# Shaping a minibinder against a MarR family regulator

The target is a DNA-binding MarR family transcriptional regulator from Bacteroidota, possibly a single domain of it. The binder is an 81-residue helical miniprotein.

Target sequence: MTDQQVQQIRSFNRFYTDLLGLLDSHLLDSPYSLAEGRILFEIASNGECRASDIIETLSIDKGYLSRILKKFEKEGLIERKASENDKRASVLSLTQPGMKVFKELDAASNQQIEKITANLDDSKLETLVSSMTRILQILR

Starting binder: MSAFEEFIEELKEAKKEAVEAVESGKYDLADISRRRNEAFDEEDRRVAEDEMSEEEEDKIDKLIINFYENVSLYYIYLYKL

Here is the predicted structure of the unmutated complex.
Amino acid sequence: MTDQQVQQIRSFNRFYTDLLGLLDSHLLDSPYSLAEGRILFEIASNGECRASDIIETLSIDKGYLSRILKKFEKEGLIERKASENDKRASVLSLTQPGMKVFKELDAASNQQIEKITANLDDSKLETLVSSMTRILQILR
Amino acid sequence: MSAFEEFIEELKEAKKEAVEAVESGKYDLADISRRRNEAFDEEDRRVAEDEMSEEEEDKIDKLIINFYENVSLYYIYLYKL
Repeated sequence: MTDQQVQQIRSFNRFYTDLLGLLDSHLLDSPYSLAEGRILFEIASNGECRASDIIETLSIDKGYLSRILKKFEKEGLIERKASENDKRASVLSLTQPGMKVFKELDAASNQQIEKITANLDDSKLETLVSSMTRILQILR
Repeated sequence: MSAFEEFIEELKEAKKEAVEAVESGKYDLADISRRRNEAFDEEDRRVAEDEMSEEEEDKIDKLIINFYENVSLYYIYLYKL
């Protein structure tokens, strides 16, 4: 990789992190951090979500995750149940209030995308999505 | 100043020290994670000694999470972009 290629990729990274607000302390103007939002998304997306699954997927510190999950339980956003497949394991799920918070964050994420793309015609939108798909094919 | 208020001031000073260590190149993300865990360990000691109510513990948990996420974002801003 040339020095020029490195700087071009880093330039894109700086642009894109700013565009998405990824260095903001509060996710999408919510009272939640990015880490908290990612954890809620993980619990919402999995039928049997265990803390170990979240640790593996997000590479998050186990003690830190435990503190966030305790906070979410106290706020009434999540609950724990015994796994149907392994009674010694507990699984996490969103409560109705937790699902509401998740859906608000999900909608805010969609609104951010709509704002970013508001001035693009259909041709540019197609180019944008296909370019991102190609990036994923290269880097995944 | 109450024990709770004193602990908050200690956490603010620890955050300031972590920010300075990041700026000087002493800390990476693993160092920030270690300092966050130390803050939680100190909270646990104070709870075990009956120095904080459950409501105060909840406020401290939120503060520690917020402080060290901000320090981590600052590290990323300085060194990864």

The target's site includes a basic helical face (Arg67, Lys70, Lys71, Lys74) beside Tyr64, loop residues Leu23 and Ser33, and another helix carrying Arg10 and Arg14. The binder meets it with helices 2 and 3 and its C-terminus.

All structures and binding effects here are computed, and none has been measured. Each candidate adds substitutions to the working design, the best so far, and is compared with it.

## 1. What does E54S do?

Result: Predicted affinity is about unchanged. On binder helix 3, Glu54 packs against target Lys74 and forms a salt bridge, whereas serine only grazes it. That bridge appears dispensable, and the starting design stays.

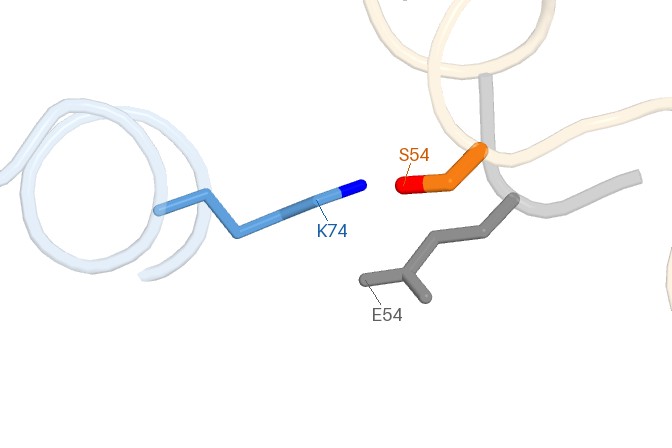
E54S beside target Lys74, with the old side chain gray, the new one orange and target residues blue. Dashes in these pictures mark polar contacts in a single prediction; a bond that most other predictions lack is treated as absent in the text.

## 2. How does E43D + Y77I fare?

Result: It is predicted to bind more weakly. Binder Glu43 (helix 2) normally pairs with target Arg67, and binder Tyr77 (helix 3) rests on target Leu23. The candidate has no reliable pose, and either shorter side chain could be responsible.

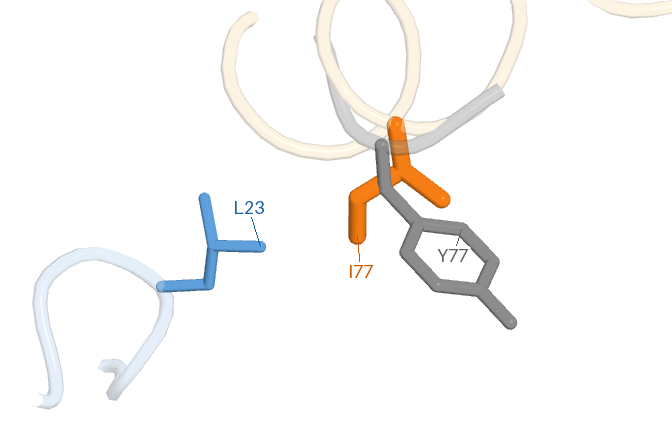
Y77I beside target Leu23.

## 3. What about F40Y?

Result: This is expected to reduce affinity. Binder Phe40, on helix 2, lies against target Arg67. With tyrosine the placement becomes uncertain, perhaps because the added hydroxyl is awkward to bury.

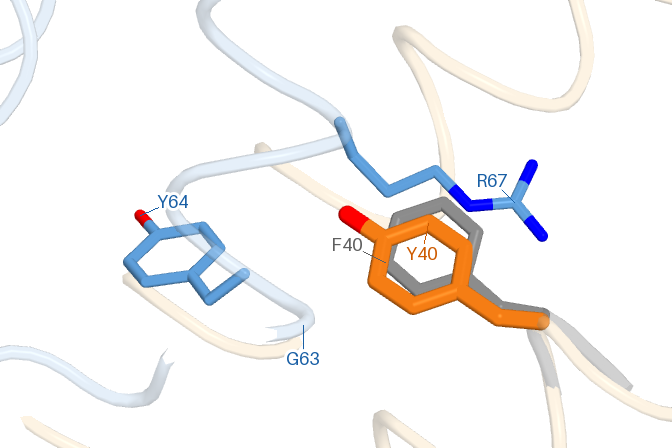
F40Y with target Gly63, Tyr64 and Arg67.

## 4. What comes of R36Y + E69Q?

Result: The pair scores below the working design. Binder Arg36 (helix 2) bridges to target Asp61 and leans on target Tyr64, while binder Glu69 (helix 3) hydrogen-bonds to target Ser33. Both charges go, and no dependable complex emerges to separate their effects.

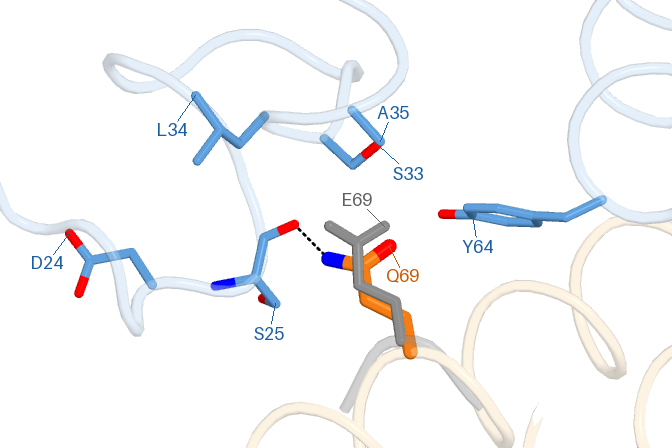
E69Q with target Ser33, Tyr64 and nearby residues.

## 5. And E54D + D58T?

Result: The candidate is predicted to bind more tightly and becomes the working design. Both helix 3 positions give up salt bridges to target Lys74: binder Asp54 has no lasting contact, and Thr58 only brushes it. Binder Glu57 picks up the lysine instead, suggesting that it needs no cluster of acids.

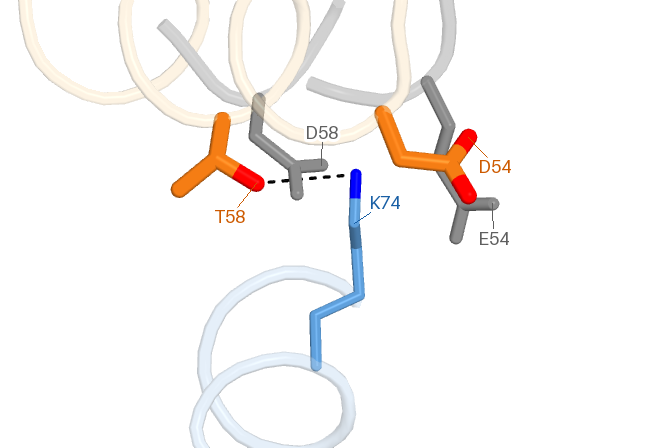
D58T and E54D beside target Lys74.

## 6. How does E69M + L81F compare?

Result: It is predicted to bind far worse, with no trustworthy pose. Methionine cannot reproduce binder Glu69's hydrogen bonds to target Ser33 and Tyr64. Phenylalanine also enlarges the binder's terminal Leu81, which nestles against target Asn13, Arg14 and Thr17, so the blame is unclear.

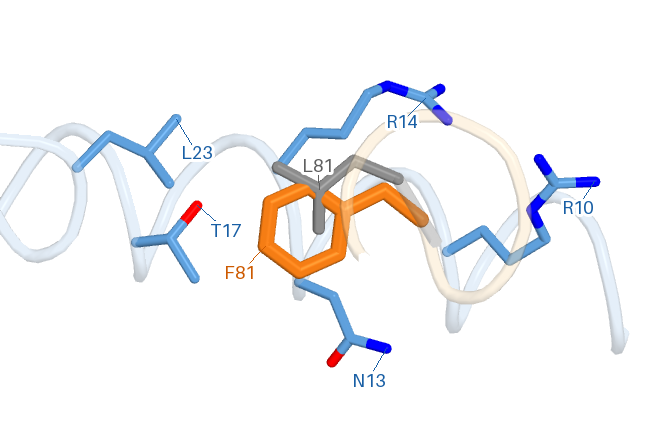
L81F with target Arg10, Asn13, Arg14, Thr17 and Leu23.

## 7. What happens with D44Y?

Result: The change is computed to be strongly unfavorable. Binder Asp44, on helix 2, forms a salt bridge with target Arg67. A bulky neutral ring cannot, which may be why the binder no longer settles into a clear position.

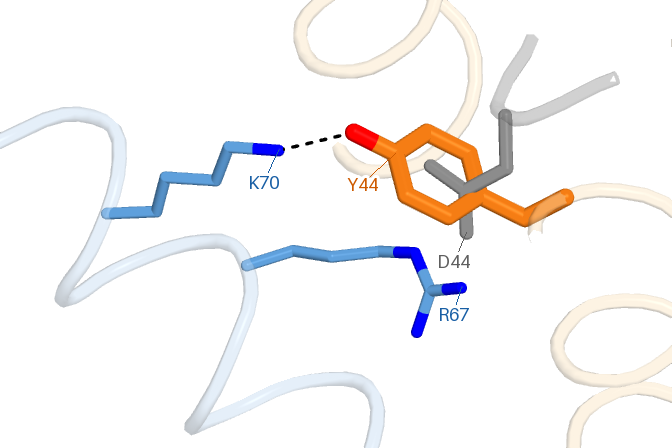
D44Y with target Arg67 and Lys70.

## 8. Where does K15F + M52I + L81F land?

Result: It scores below the working design. Binder positions 15 (helix 1) and 52 (a loop) stay off the target. Binder Phe81 keeps the backbone hydrogen bond to target Arg10, but loses the one to Arg14 and the packing on Asn13. Binder Phe40's backbone bond to target Arg67 also goes, though binder Asn70 gains contact with target Ser25. A poorer terminal fit is plausible but not isolated.

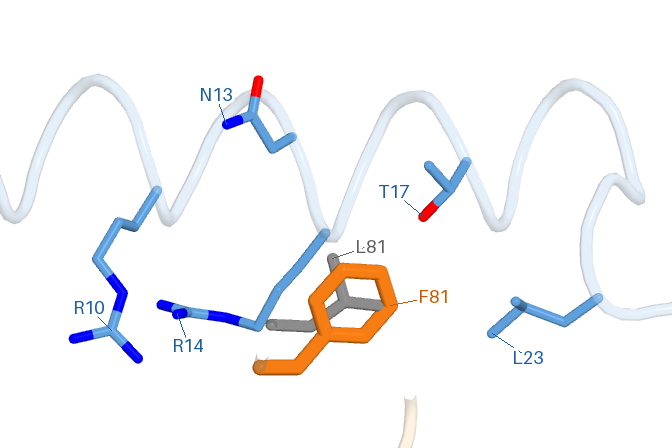
L81F with target Arg10, Asn13, Arg14, Thr17 and Leu23.

## 9. What is the effect of N37S?

Result: It is expected to reduce affinity sharply, and the pose becomes uncertain. Binder Asn37, on helix 2, only skims target Asp61 and Tyr64, so its contacts do not explain so large a loss.

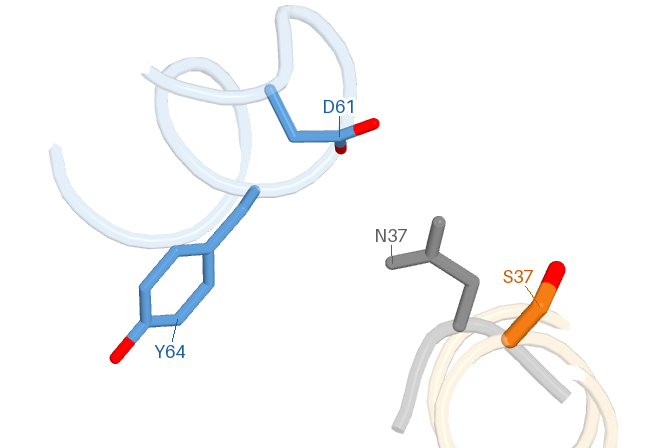
N37S laid onto the earlier design's pose, with target Asp61 and Tyr64.

## 10. What does L73Y do?

Result: The candidate scores level with the working design, which stays. On binder helix 3, tyrosine keeps leucine's packing on target Leu23 and reaches target Asp24. That may be offset as binder Tyr77 leaves Leu23 and binder Phe40 loses its backbone bond to target Arg67.

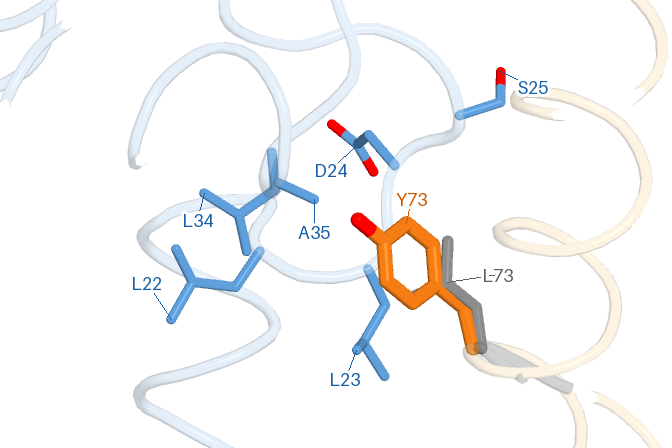
L73Y with target Leu23, Asp24 and nearby residues.

## 11. How about S33P + D44H + L73K?

Result: This set is predicted to bind worse. Binder His44 merely grazes target Arg67, where aspartate made a salt bridge, and binder Pro33 may strain helix 2. Binder Lys73 still packs on target Leu23 and bonds to target Asp24's backbone, but the bridges from binder Arg36 to target Asp61 and binder Glu57 to target Lys70 disappear. Any of the substitutions could contribute.

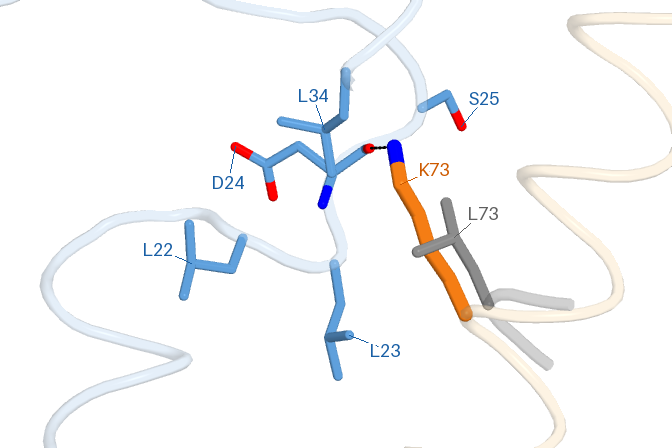
L73K with target Leu23, Asp24 and nearby residues.

## 12. How does M52L + E69M + L81F fare?

Result: It is predicted to bind much more weakly. Binder position 52 is off the interface, and the other substitutions repeat candidate 6, again without a credible pose. Since candidate 8 stays docked with Phe81, suspicion falls on losing binder Glu69's hydrogen bonds.

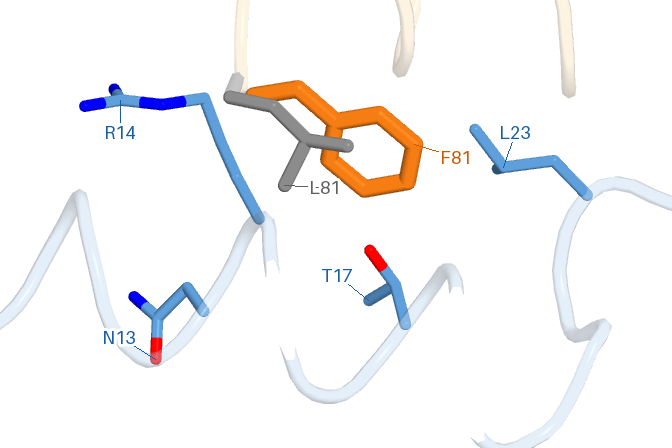
L81F laid onto the earlier design's pose, with target Asn13, Arg14, Thr17 and Leu23.

## 13. What comes of I65Y + E69F?

Result: The pair scores far below the working design. Binder Ile65 packs on target Tyr64, and binder Glu69, one turn along helix 3, hydrogen-bonds to it. No convincing complex forms, possibly because the rings crowd that tyrosine while removing its polar partner.

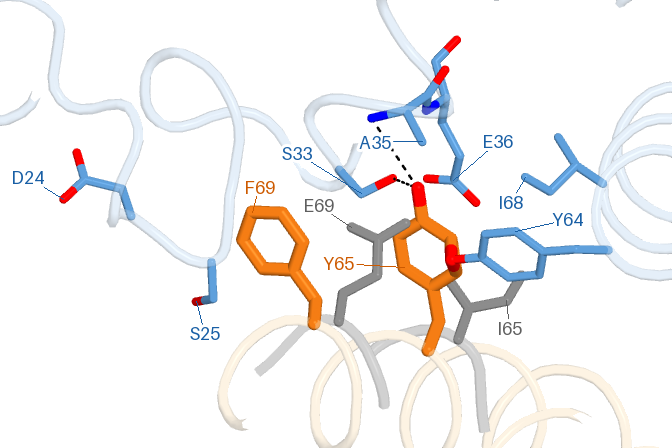
I65Y and E69F with target Ser33, Glu36, Tyr64, Ile68 and nearby residues.

## 14. And S33T + E57R?

Result: These are computed to be highly unfavorable, leaving the docking unresolved. Binder Ser33 only brushes target Asp61, whereas binder Glu57 bridges target Lys70 and Lys74. Repulsion between arginine and those lysines is the likelier cause, though it is not tested alone.

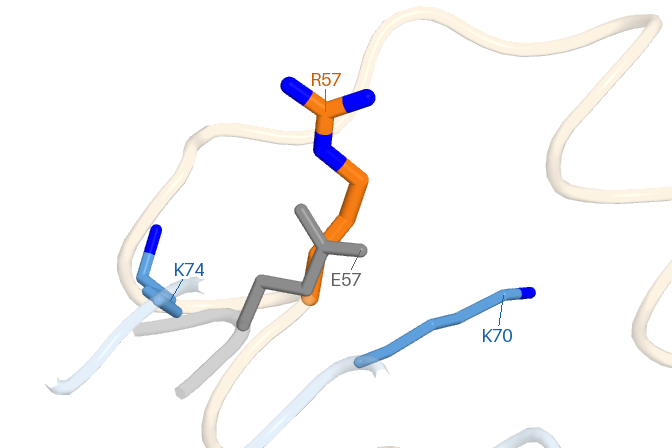
E57R with target Lys70 and Lys74.

## 15. What happens with L73E?

Result: Glutamate is expected to reduce affinity. It still touches target Leu23, and binder Ile76 joins in. The likely cost is a charge set against a nonpolar side chain and near target Asp24, which fits with neutral tyrosine being tolerated here.

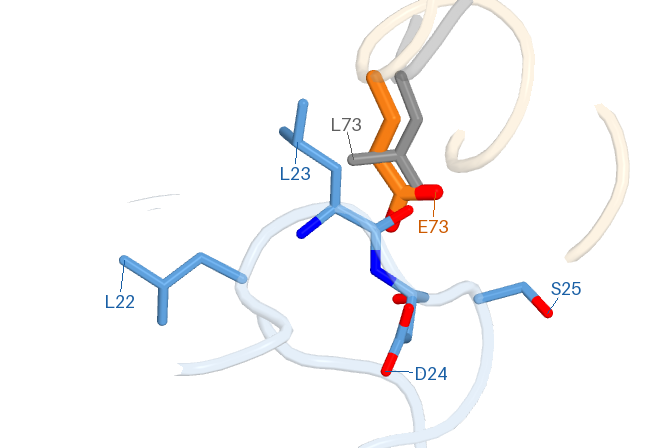
L73E with target Leu22, Leu23, Asp24 and Ser25.

## 16. What about I65L?

Result: Leucine is predicted to bind better and is carried forward. Like isoleucine it packs on target Tyr64, but its different branching may seat helix 3 more comfortably. Binder Asp61 gains a salt bridge to target Lys70, and binder Leu73 reaches target Ser25. Meanwhile binder Glu69 trades its hydrogen bond to target Ser33 for packing, and binder Phe40's backbone bond to target Arg67 goes.

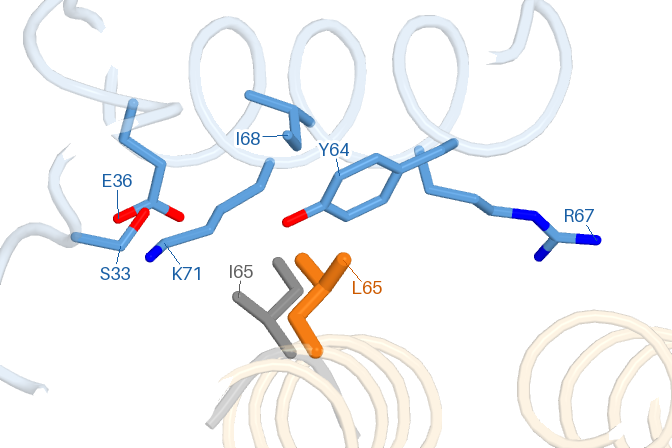
I65L with target Tyr64, Arg67, Ile68, Lys71 and nearby residues.

## 17. How does Y27W + E51N compare?

Result: It scores above the working design and replaces it. Both positions lie in binder loops without lasting target contact, and binder Leu81 even loses a contact with target Leu23. The interface does not explain the gain.

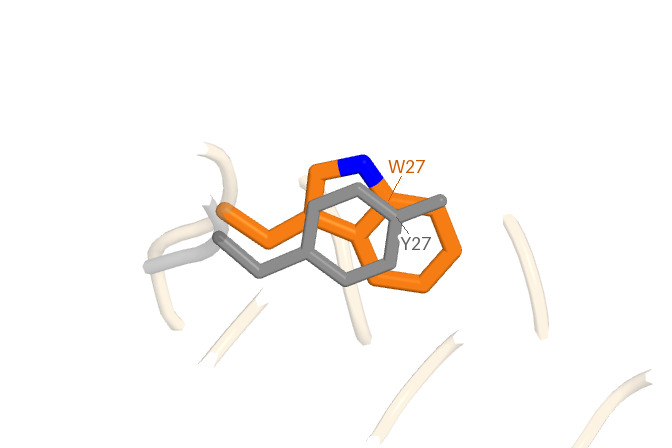
Y27W, with no target residue close enough to draw.

## 18. What does M1P + R36F + F40W do?

Result: The trio is expected to enhance affinity and is kept. Binder Trp40 covers target Tyr64 as well as Arg67, while binder Phe36 gives up arginine's contacts and Pro1 makes none. Binder Tyr68 now packs on target Tyr64, and binder Glu69 regains its bond to target Ser33, though close to the like-charged target Glu36. Broader aromatic packing may be the benefit, but no substitution is isolated.

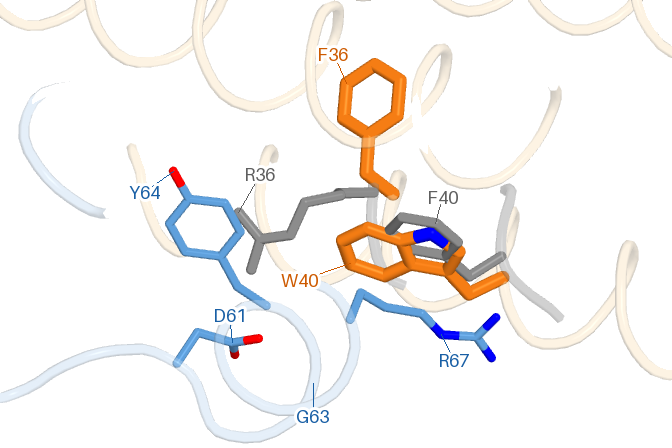
F40W and R36F with target Asp61, Gly63, Tyr64 and Arg67.

## 19. And D50N + D54S?

Result: Predicted binding is essentially unchanged, so neither is adopted. Binder position 50, on helix 2, stays clear of the target, and position 54 only skims target Lys74 either way. Neither charge seems needed.

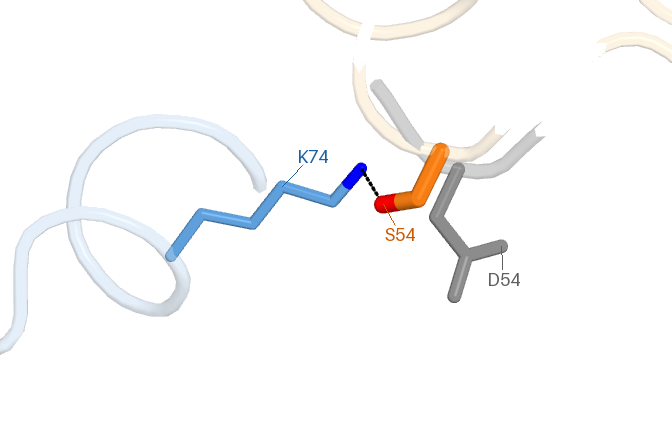
D54S beside target Lys74.

## What this target wants

The best design is candidate 18, which carries M1P + Y27W + R36F + F40W + E51N + E54D + D58T + I65L. It is predicted to bind far better than the start, with a confidently modelled interface.

Final binder: PSAFEEFIEELKEAKKEAVEAVESGKWDLADISRRFNEAWDEEDRRVAEDNMSDEEETKIDKLILNFYENVSLYYIYLYKL

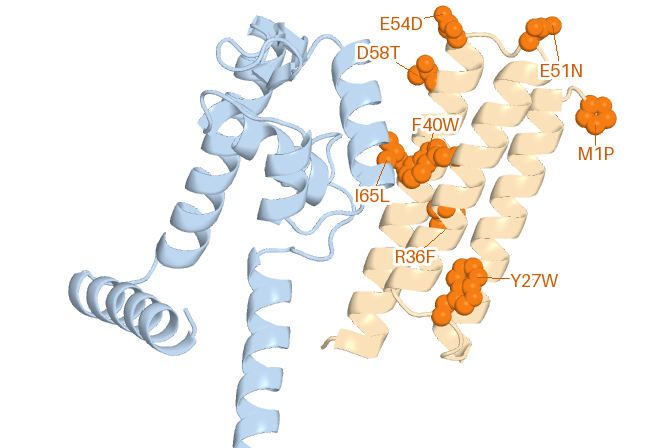
The final complex, with the target pale blue, the binder pale orange and side chains that differ from the start as orange spheres.

The predictions favor acids facing the target's basic helix. Binder Glu43, Asp44 and Asp61 pair with target Arg67, and binder Glu57 and Asp61 with target Lys70, while binder Lys62 complements target Glu75. Near target Lys74, small polar residues suffice at binder positions 54 and 58.

Around target Tyr64, they favor packing from binder Trp40, Leu65 and Tyr68, plus a hydrogen bond from binder Glu69. Binder Asn37, which ends up bonded to target Asp61, is also worth keeping. Target Leu23 suits uncharged, largely nonpolar side chains at binder positions 73, 76 and 77, and terminal Leu81 fits against the target's Arg10 to Thr17 stretch.

The predictions argue against tyrosine at binder position 40 or 44, serine at 37 and a charge at 73. Reversing Glu57's charge, replacing Glu69 and placing phenylalanine at 81 also look risky, although each is tested only alongside other substitutions.